Mutating a nanobody against a fungal BTB domain-containing protein

The target was a BTB domain-containing protein from Physalacriaceae, possibly a single domain of it, with this sequence: MSSLSRHLPPTMDFTEQPPITTADPPFNDASDLADLVIRTSDNVDFFVHRAFLLLRSPSSFFRHVVYGSHHTEEKGGLPVLEVVEDSATFKSILLFCYPYDTPEFASVEQFSAVGMTLDKYCMDHAFERFIQTVVASPLIMKQPLRVFAVAVANGWKVLGETAARNTLGVPLDGVESDVKELDGISARHLQRLLNYHKRCGKTTQIW

The starting binder was a nanobody (VHH) of 113 residues: DVQLVESGGGLVQPGGSLRLSCAASESIASVKWMAWYRQGPGEQRELVAVILLNGVTGYADSVKGRFTISRDNAKNMVYLLMSNLRPEDTAVYYCNRLEEPPWGQGTQVTVSS

Structure prediction before any mutation:
């Protein structure tokens, strides 16, 4: 019998609430003049500076948070804003707003979540940096059909055009072409890609 | 409360430089951040530079590498050094804390050949 159990209320259910944790650097320090806490869906608190959100998201949803005075929760005297995104997604969004190096994306799922969230919050300047990051990423070369499908489903024209060119290096009729991201586009979108491949096939004849 | 008076604007050729000044009526020594905004004709006011109390700075992408914000807390002054100016930098420039009224009258910067 441990002494810890003697101090706990008998009716406490310690499996009920996941603990709130603090984000990794550079978003972990309240004393770094942070003025807002963003709490993600997985209960991670990010200490952020509203000025950087405004610099890269001047017309975004977060502009309204700067003017909001009705907060139901504070942490250390800072207002807490809850968001529906998880901490991995939100960290990437913040890196596009801050004067740090942009994140590298390890998977199509990761960049898709980040891009859709930037779109949702109308973060136009950060979104442009996001597009350039994906265009320069190995993912668009290694998995171009998945990137194409995500881009077309979301109306991201620059990314979609770049990904379509990169699909010329992969077969569209193999087992690896059966990617779930195609569920997000129309058959007409896929037909246009197939026609693009046919036109490029007809033009590759040399000699 | 705190009145902010902008000065140092003027007419300048493309590629030129200007230094804007912002004088505060009260101490800014405890103000977490000070900022410069600009507003072109028919446009919304846009944040272009920020400096935090600890000296960290941030810039809009459109001015990064060309503009430098600084603050002198002892003199209650904020500055914006603008270099390599372009016609699209033409605007009324304002300093402010965090989009907090009242706004000053601003200072006009015109970049024209």
């Amino acid at each position: 019998m441990s002494s810890l159990s003697r101090h706990l209320p008998p009716t406490m259910d310690f499996t009920e609430q996941p603990p709130i944790t603090t984000a990794d650097p550079p978003f972990n320090d309240a004393s770094d003049l942070a003025d807002l806490v963003i709490r993600t869906s997985d209960n991670v608190d990010f200490f952020v500076h509203r000025a950087f959100l405004l610099l890269r998201s001047p017309s975004s949803f977060f502009r309204h948070v700067v003017y909001g005075s009705h907060h139901t929760e504070e942490k250390g005297g800072l207002p807490v804003l809850e968001v529906v995104e998880d901490s991995a997604t939100f960290k990437s969004i913040l890196l596009f707003c801050y004067p740090y190096d942009t994140p590298e994306f390890a998977s199509v799922e990761q960049f898709s979540a980040v891009g859709m969230t930037l779109d949702k919050y109308c973060m136009d300047h950060a979104f442009e940096r996001f597009i350039q990051t994906v265009v320069a990423s190995p993912l668009i070369m290694k998995q171009p059909l998945r990137v194409f499908a995500v881009a077309v489903a979301n109306g991201w024209k620059v990314l979609g055009e770049t990904a379509a060119r990169n699909t010329l290096g992969v077969p569209l009729d193999g087992v690896e072409s059966d990617v779930k991201e195609l569920d997000g586009i129309s058959a007409r979108h896929l037909q246009r890609l197939l026609n693009y491949h046919k036109r490029c096939g007809k033009t590759t004849q040399i000699w | 409360d705190v009145q902010l008076v902008e000065s140092g604007g003027g007419l300048v050729q493309p590629g030129g430089s200007l230094r804007l000044s912002c004088a505060a009526s009260e101490s800014i020594a405890s103000v977490k951040w000070m900022a410069w905004y600009r507003q072109g004709p028919g446009e919304q006011r846009e944040l272009v530079a920020v400096i935090l109390l600890n000296g960290v700075t941030g810039y809009a992408d459109s001015v990064k590498g060309r503009f430098t914000i600084s603050r002198d807390n002892a003199k209650n002054m904020v500055y914006l050094l603008m270099s390599n100016l372009r016609p699209e930098d033409t605007a009324v420039y304002y300093c402010n804390r965090l989009e907090e009224p009242p706004w000053g009258q601003g200072t006009q910067v015109t970049v024209s050949s």

The site on the target centered on a helical stretch containing R50, A51, F52, L54, L55 and R56. Around it lay helical R63, strand residue D35, and the loop residues D32, L33, A34, H49, Y67 and P99. Numbering runs sequentially along each chain and follows no antibody scheme. All structures and binding effects described here came from computation, not experiment.

In the starting model, the nanobody's W33 in CDR1 and V50 in CDR2 rested against target A51, while framework L47 covered target L54 and L55. CDR2 also placed L52 against target H49, V56 against target F52, and L53 and N54 against target L33, with N54 hydrogen bonded to target D32. Framework D61 formed a salt bridge with target R56, which also had the like charge of binder K64 nearby. From CDR3, E99 reached target Y67.

The first design carried Y59H in CDR2, where the tyrosine only grazed target L55 and R56. Predicted binding held steady against the starting nanobody. The histidine gained a backbone hydrogen bond with target R56, but such a bond depends little on the side chain, and the two rings seemed to serve equally well at this edge. The mutation was not kept.

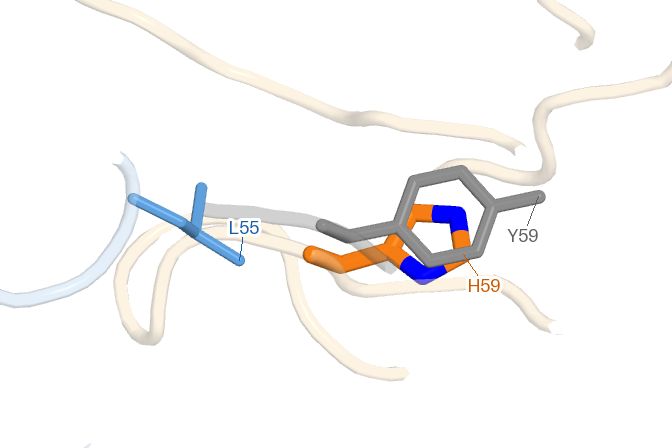
Y59H beside target L55, with the old side chain in gray, the new one in orange and the target in blue. Dashes in these pictures mark polar contacts in a single prediction; a bond that most other predictions lack is treated as absent in the text.

In CDR3, E99 lay against target Y67 and made a hydrogen bond to it. When E99V was introduced, the predicted complex was weaker, and the nanobody could no longer be placed reliably on the target. Valine is shorter than glutamate and has no polar group, so losing both the reach and the hydrogen bond was the likely cause. The starting sequence remained the best design so far.

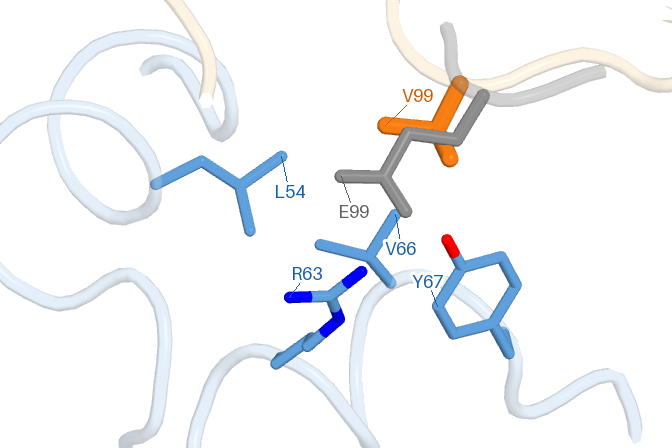
E99V, laid onto the earlier pose, near target L54, R63, V66 and Y67.

The next design combined L52V/Y59K/E99Q. Binder L52 had been in contact with target H49, Y59 had brushed target L55 and R56, and E99 had bonded to target Y67. With these mutations, predicted binding came out weaker than for the starting nanobody, and no dependable pose emerged. The design shortened a hydrophobic side chain, added a positive charge near target R56 and removed a negative charge from CDR3. Any of these could have mattered, and none was carried forward.

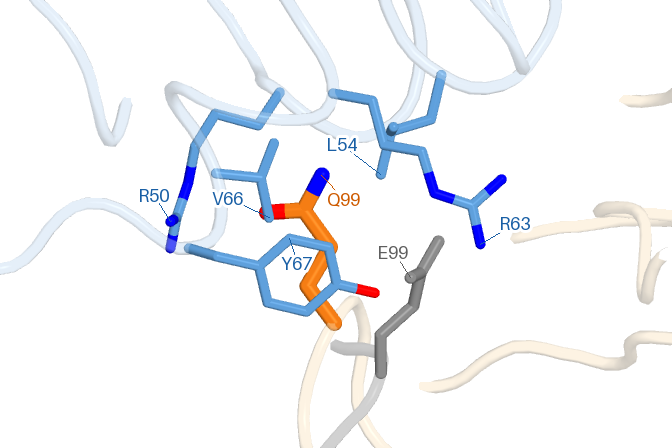
E99Q, laid onto the earlier pose, among target R50, L54, R63, V66 and Y67.

L98D replaced a CDR3 leucine that made only glancing contact with target D35, R50, L54 and V66. Computed binding improved over the starting design. The aspartate settled against target Y67 and formed a backbone hydrogen bond with it. Elsewhere, binder W33 extended its contact to target L54, and binder K64 no longer sat close to target R56. The leucine had probably buried little surface in these partly charged surroundings, and a polar residue may have let the nanobody seat better. This became the best design so far.

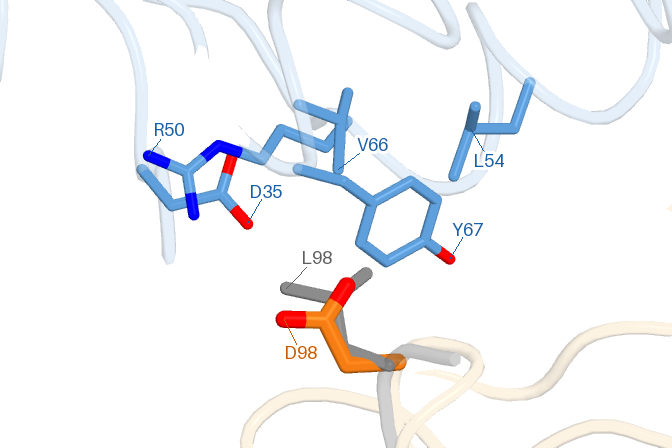
L98D with target D35, R50, L54, V66 and Y67.

The CDR1 tryptophan W33 now lay across target A51 and L54. When W33Y was introduced, the modelled complex was much weaker. The tyrosine kept the contact with A51 but lost L54, and binder K64 again approached target R56. Although both residues are aromatic, the broader double ring of tryptophan was apparently needed to span this part of the helix, and it was retained.

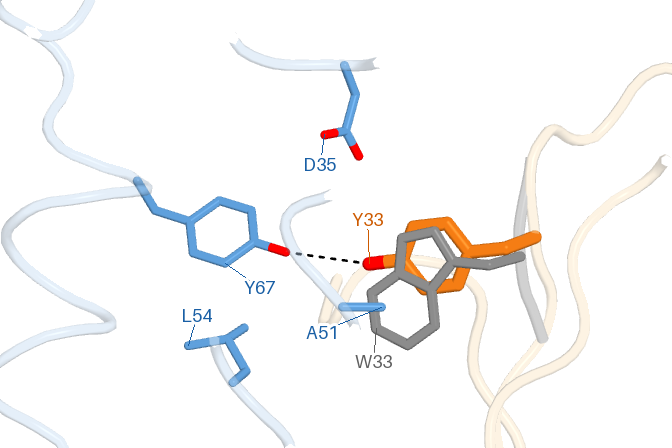
W33Y near target D35, A51, L54 and Y67.

G58D added a side chain in CDR2, where glycine had scarcely met target F52 and L55. With this mutation, predicted binding came out stronger than for the best design so far. The aspartate fitted against target F52, L55 and P99 and formed a salt bridge with target R56. Binder K32 also gained contact with target L33, while binder D61 lost its own bridge to R56. A short acidic side chain probably filled an empty space and paired with the arginine at the same time. G58D was carried forward with L98D.

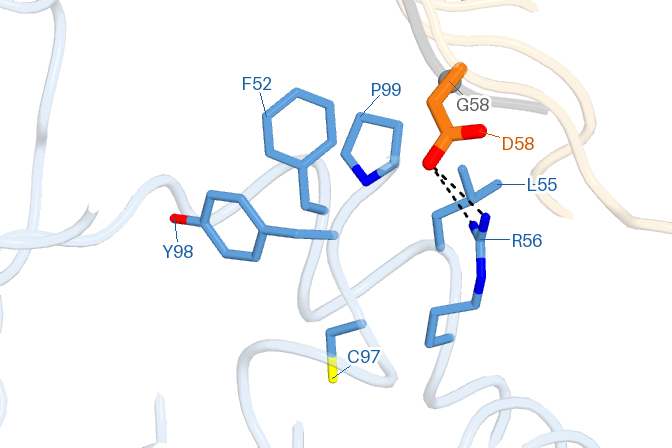
G58D among target F52, L55, R56, C97, Y98 and P99.

D58L then exchanged that aspartate, with its salt bridge to target R56 and its contacts with target F52, L55 and P99, for a hydrophobic residue of similar shape. Predicted binding deteriorated sharply, and the model gave no trustworthy arrangement of the two proteins. Leucine might seem suited to such nonpolar neighbors, but it cannot pair with arginine, and its somewhat greater bulk may have crowded the site. The aspartate stayed.

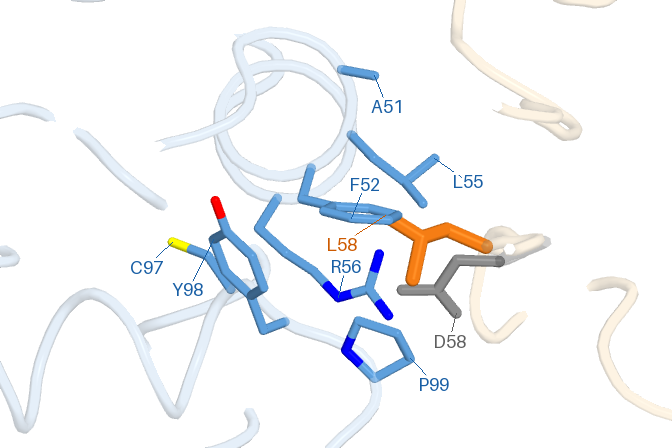
D58L, laid onto the earlier pose, with target F52, L55, R56 and P99 among its neighbors.

By this stage V56 in CDR2 touched target F52 only lightly. When V56I was introduced, the predicted complex was about as tight as before. The isoleucine made fuller contact with the F52 ring, yet the extra methyl group brought no clear benefit, perhaps because it lay at the margin of the interface. Valine was kept.

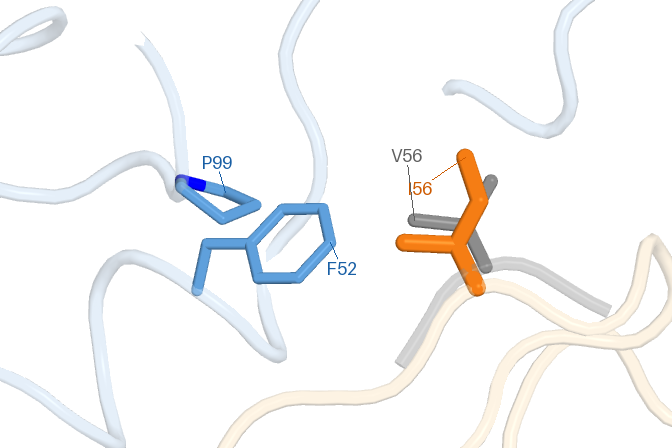
V56I beside target F52 and P99.

V31T altered a CDR1 residue that had no persistent contact with the target. With this mutation, computed binding came out about equal to that of the best design so far. The threonine made no lasting contact either, and swapping a methyl for a hydroxyl away from the interface would be expected to matter little. The mutation was set aside.

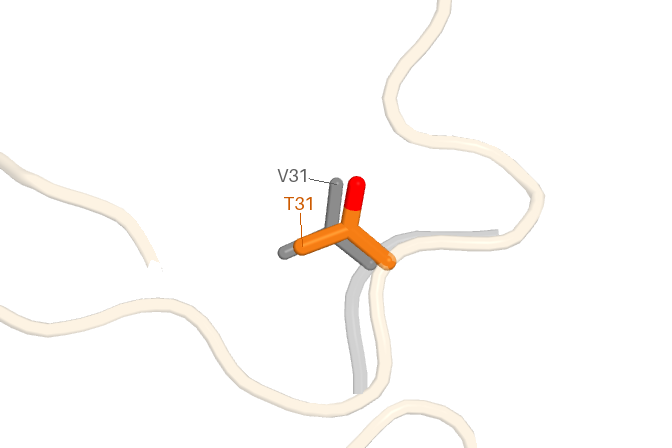
V31T, with no target residue close enough to be drawn.

L53F enlarged the CDR2 leucine that rested against target L33. Predicted binding deteriorated greatly relative to the best design so far. The phenylalanine still touched L33, so the contacts did not explain the loss. A rigid, flat ring may have fitted this spot less well than a branched aliphatic side chain. Leucine was retained.

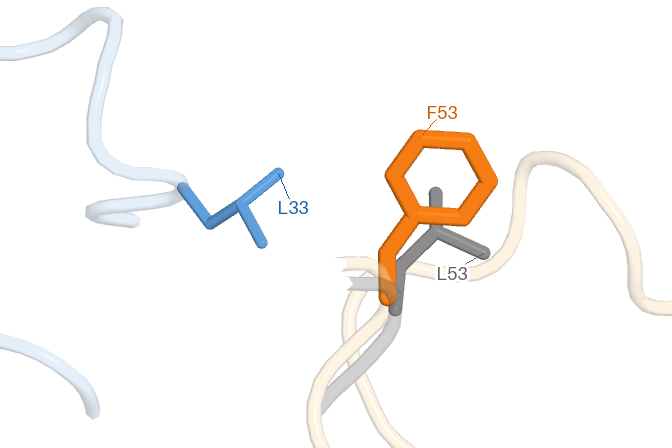
L53F next to target L33.

The neighboring binder residue, L52, now lay against target F52. When L52W was introduced, the predicted complex was far weaker, and its geometry became uncertain. Tryptophan was probably too large for the space between CDR2 and the target helix. The best design so far still carried only G58D/L98D.

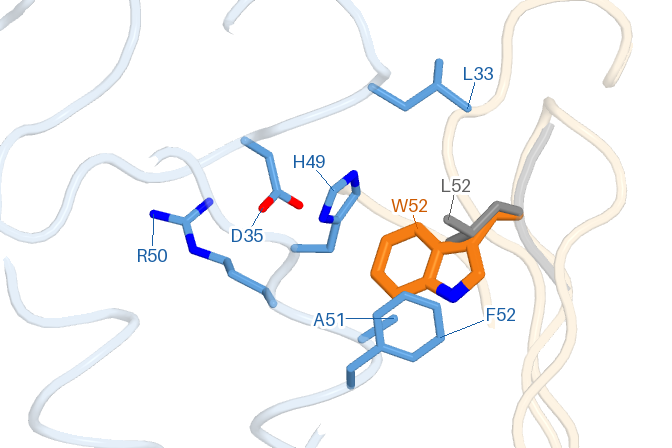
L52W, laid onto the earlier pose, near target L33, D35, H49, R50, A51 and F52.

Another design combined V31T/Y59H/D98E. Binder V31 had no regular partner, and Y59 skimmed target L55 and R56. Binder D98 was hydrogen bonded to target Y67 but also sat near the like charge of target D35. With these mutations, predicted binding came out stronger than for the best design so far. T31 remained out of contact, and H59 touched the same residues as lightly as the tyrosine had. E98 gave up the bond to Y67, was no longer close to D35 and just reached target R50, while binder D61 regained its salt bridge with target R56.

Relief of repulsion by the longer glutamate was a plausible explanation, especially as V31T and Y59H had each made little difference alone. However, D98E was never tried by itself, and Y59H had been tested in an earlier background, so the gain could be assigned only to the combination. All three mutations were carried forward.

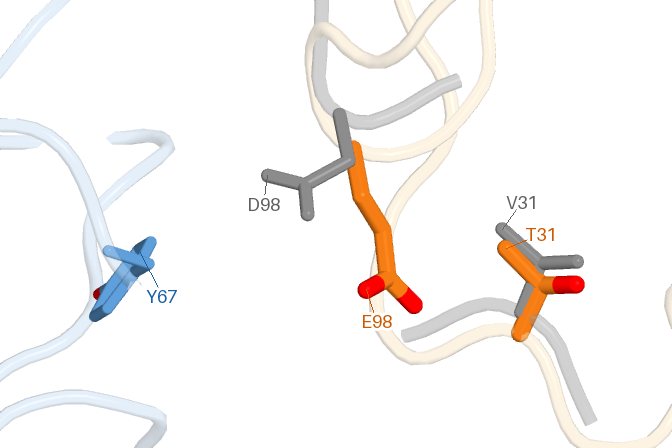
D98E and V31T, shown with target Y67.

W33L/L53W/D58Y changed three contacting positions. Binder W33 by now made a hydrogen bond to target D35 and covered target R50, A51 and L54. Binder L53 leaned on target L33, and D58 bridged to target R56 while touching target F52, L55 and P99. Computed binding deteriorated severely, with no well-defined pose. The design shrank the tryptophan, enlarged the leucine and removed the acid. Other single mutations at each position had been costly, so all three may have contributed, and the design was dropped.

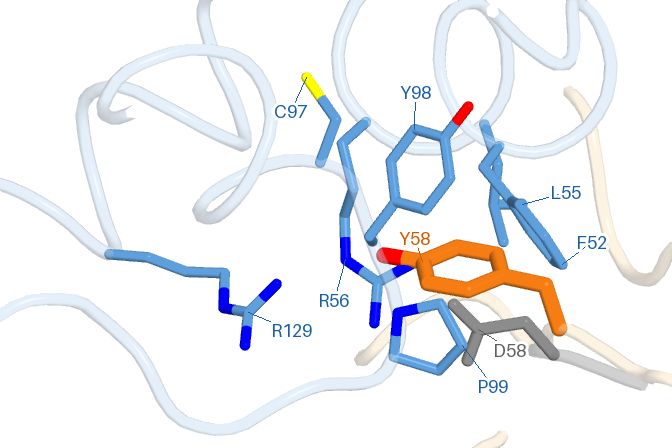
D58Y, laid onto the earlier pose, with target F52, L55, R56, P99 and R129 among the residues around it.

D58F alone placed an aromatic ring where the aspartate paired with target R56 and nestled against target F52, L55 and P99. When it was introduced, the predicted complex was much weaker, and the nanobody's position could not be established. Like leucine, phenylalanine removed the charge and added bulk. Since glycine had been tolerated here, lost charge was probably only part of the reason, and the space seemed to suit a small residue, preferably an acidic one. D58 was kept.

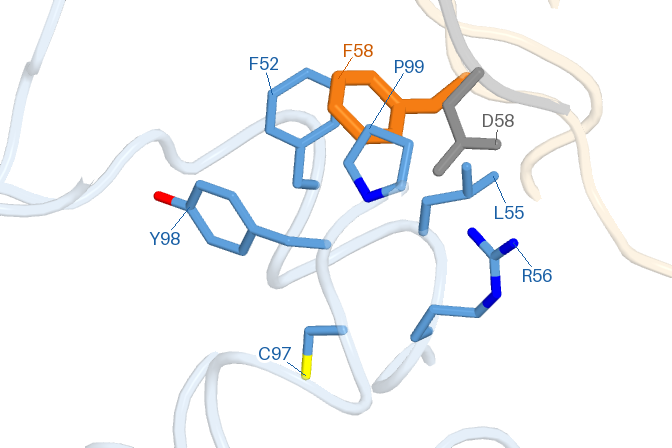
D58F, laid onto the earlier pose, among target F52, L55, R56, C97, Y98 and P99.

V50T/N54R/E100T altered CDR2 and CDR3 together. Binder V50 sat against target A51 and F52, N54 touched target L33, and E100 lay at the fringe of target R50 and Y67. With these mutations, predicted binding came out far weaker than for the best design so far, and no convincing complex was obtained. A hydroxyl in a hydrophobic contact, a bulky arginine beside target L33 and the loss of an acid near target R50 were all possible causes that could not be separated. None was kept.

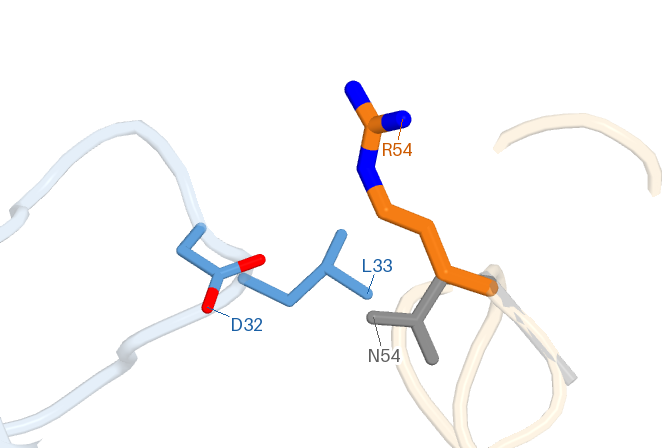
N54R, laid onto the earlier pose, near target D32 and L33.

The best design overall differed from the start by V31T/G58D/Y59H/L98E. It was predicted to bind far better than the starting nanobody, and its interface was modelled with confidence. Its sequence was: DVQLVESGGGLVQPGGSLRLSCAASESIASTKWMAWYRQGPGEQRELVAVILLNGVTDHADSVKGRFTISRDNAKNMVYLLMSNLRPEDTAVYYCNREEEPPWGQGTQVTVSS

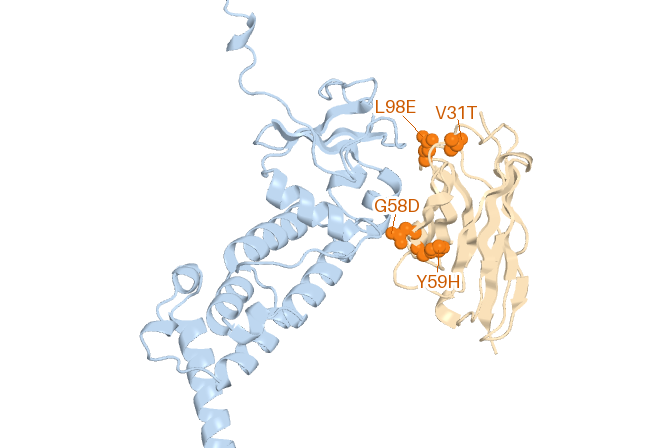
The whole final complex, with the target in pale blue, the binder in pale orange and the side chains that differ from the start as orange spheres.

The predictions favored a binder that covered the target's hydrophobic patch of A51, F52, L54 and L55 with closely fitted side chains. Tryptophan at binder position 33 spanned target R50, A51 and L54 and bonded to target D35, while aliphatic L47, V50, L52 and V56 covered the rest. Binder L53, N54 and K32 met target L33, with K32 also bonding to the backbone of target A34.

Around this patch, the predictions favored acids facing the target's arginines. Binder D58 and D61 paired with target R56, and binder E99 ended in a salt bridge with target R63. An acid was also preferred to leucine at binder position 98, with glutamate, clear of target D35, present in the best combination. Binder positions 31, 56 and 59 tolerated conservative changes. The changes to avoid, by these predictions, were a smaller ring at 33, aromatic bulk at 52 or 53, a large uncharged side chain at 58, and a short hydrophobic residue in place of the glutamate at 99.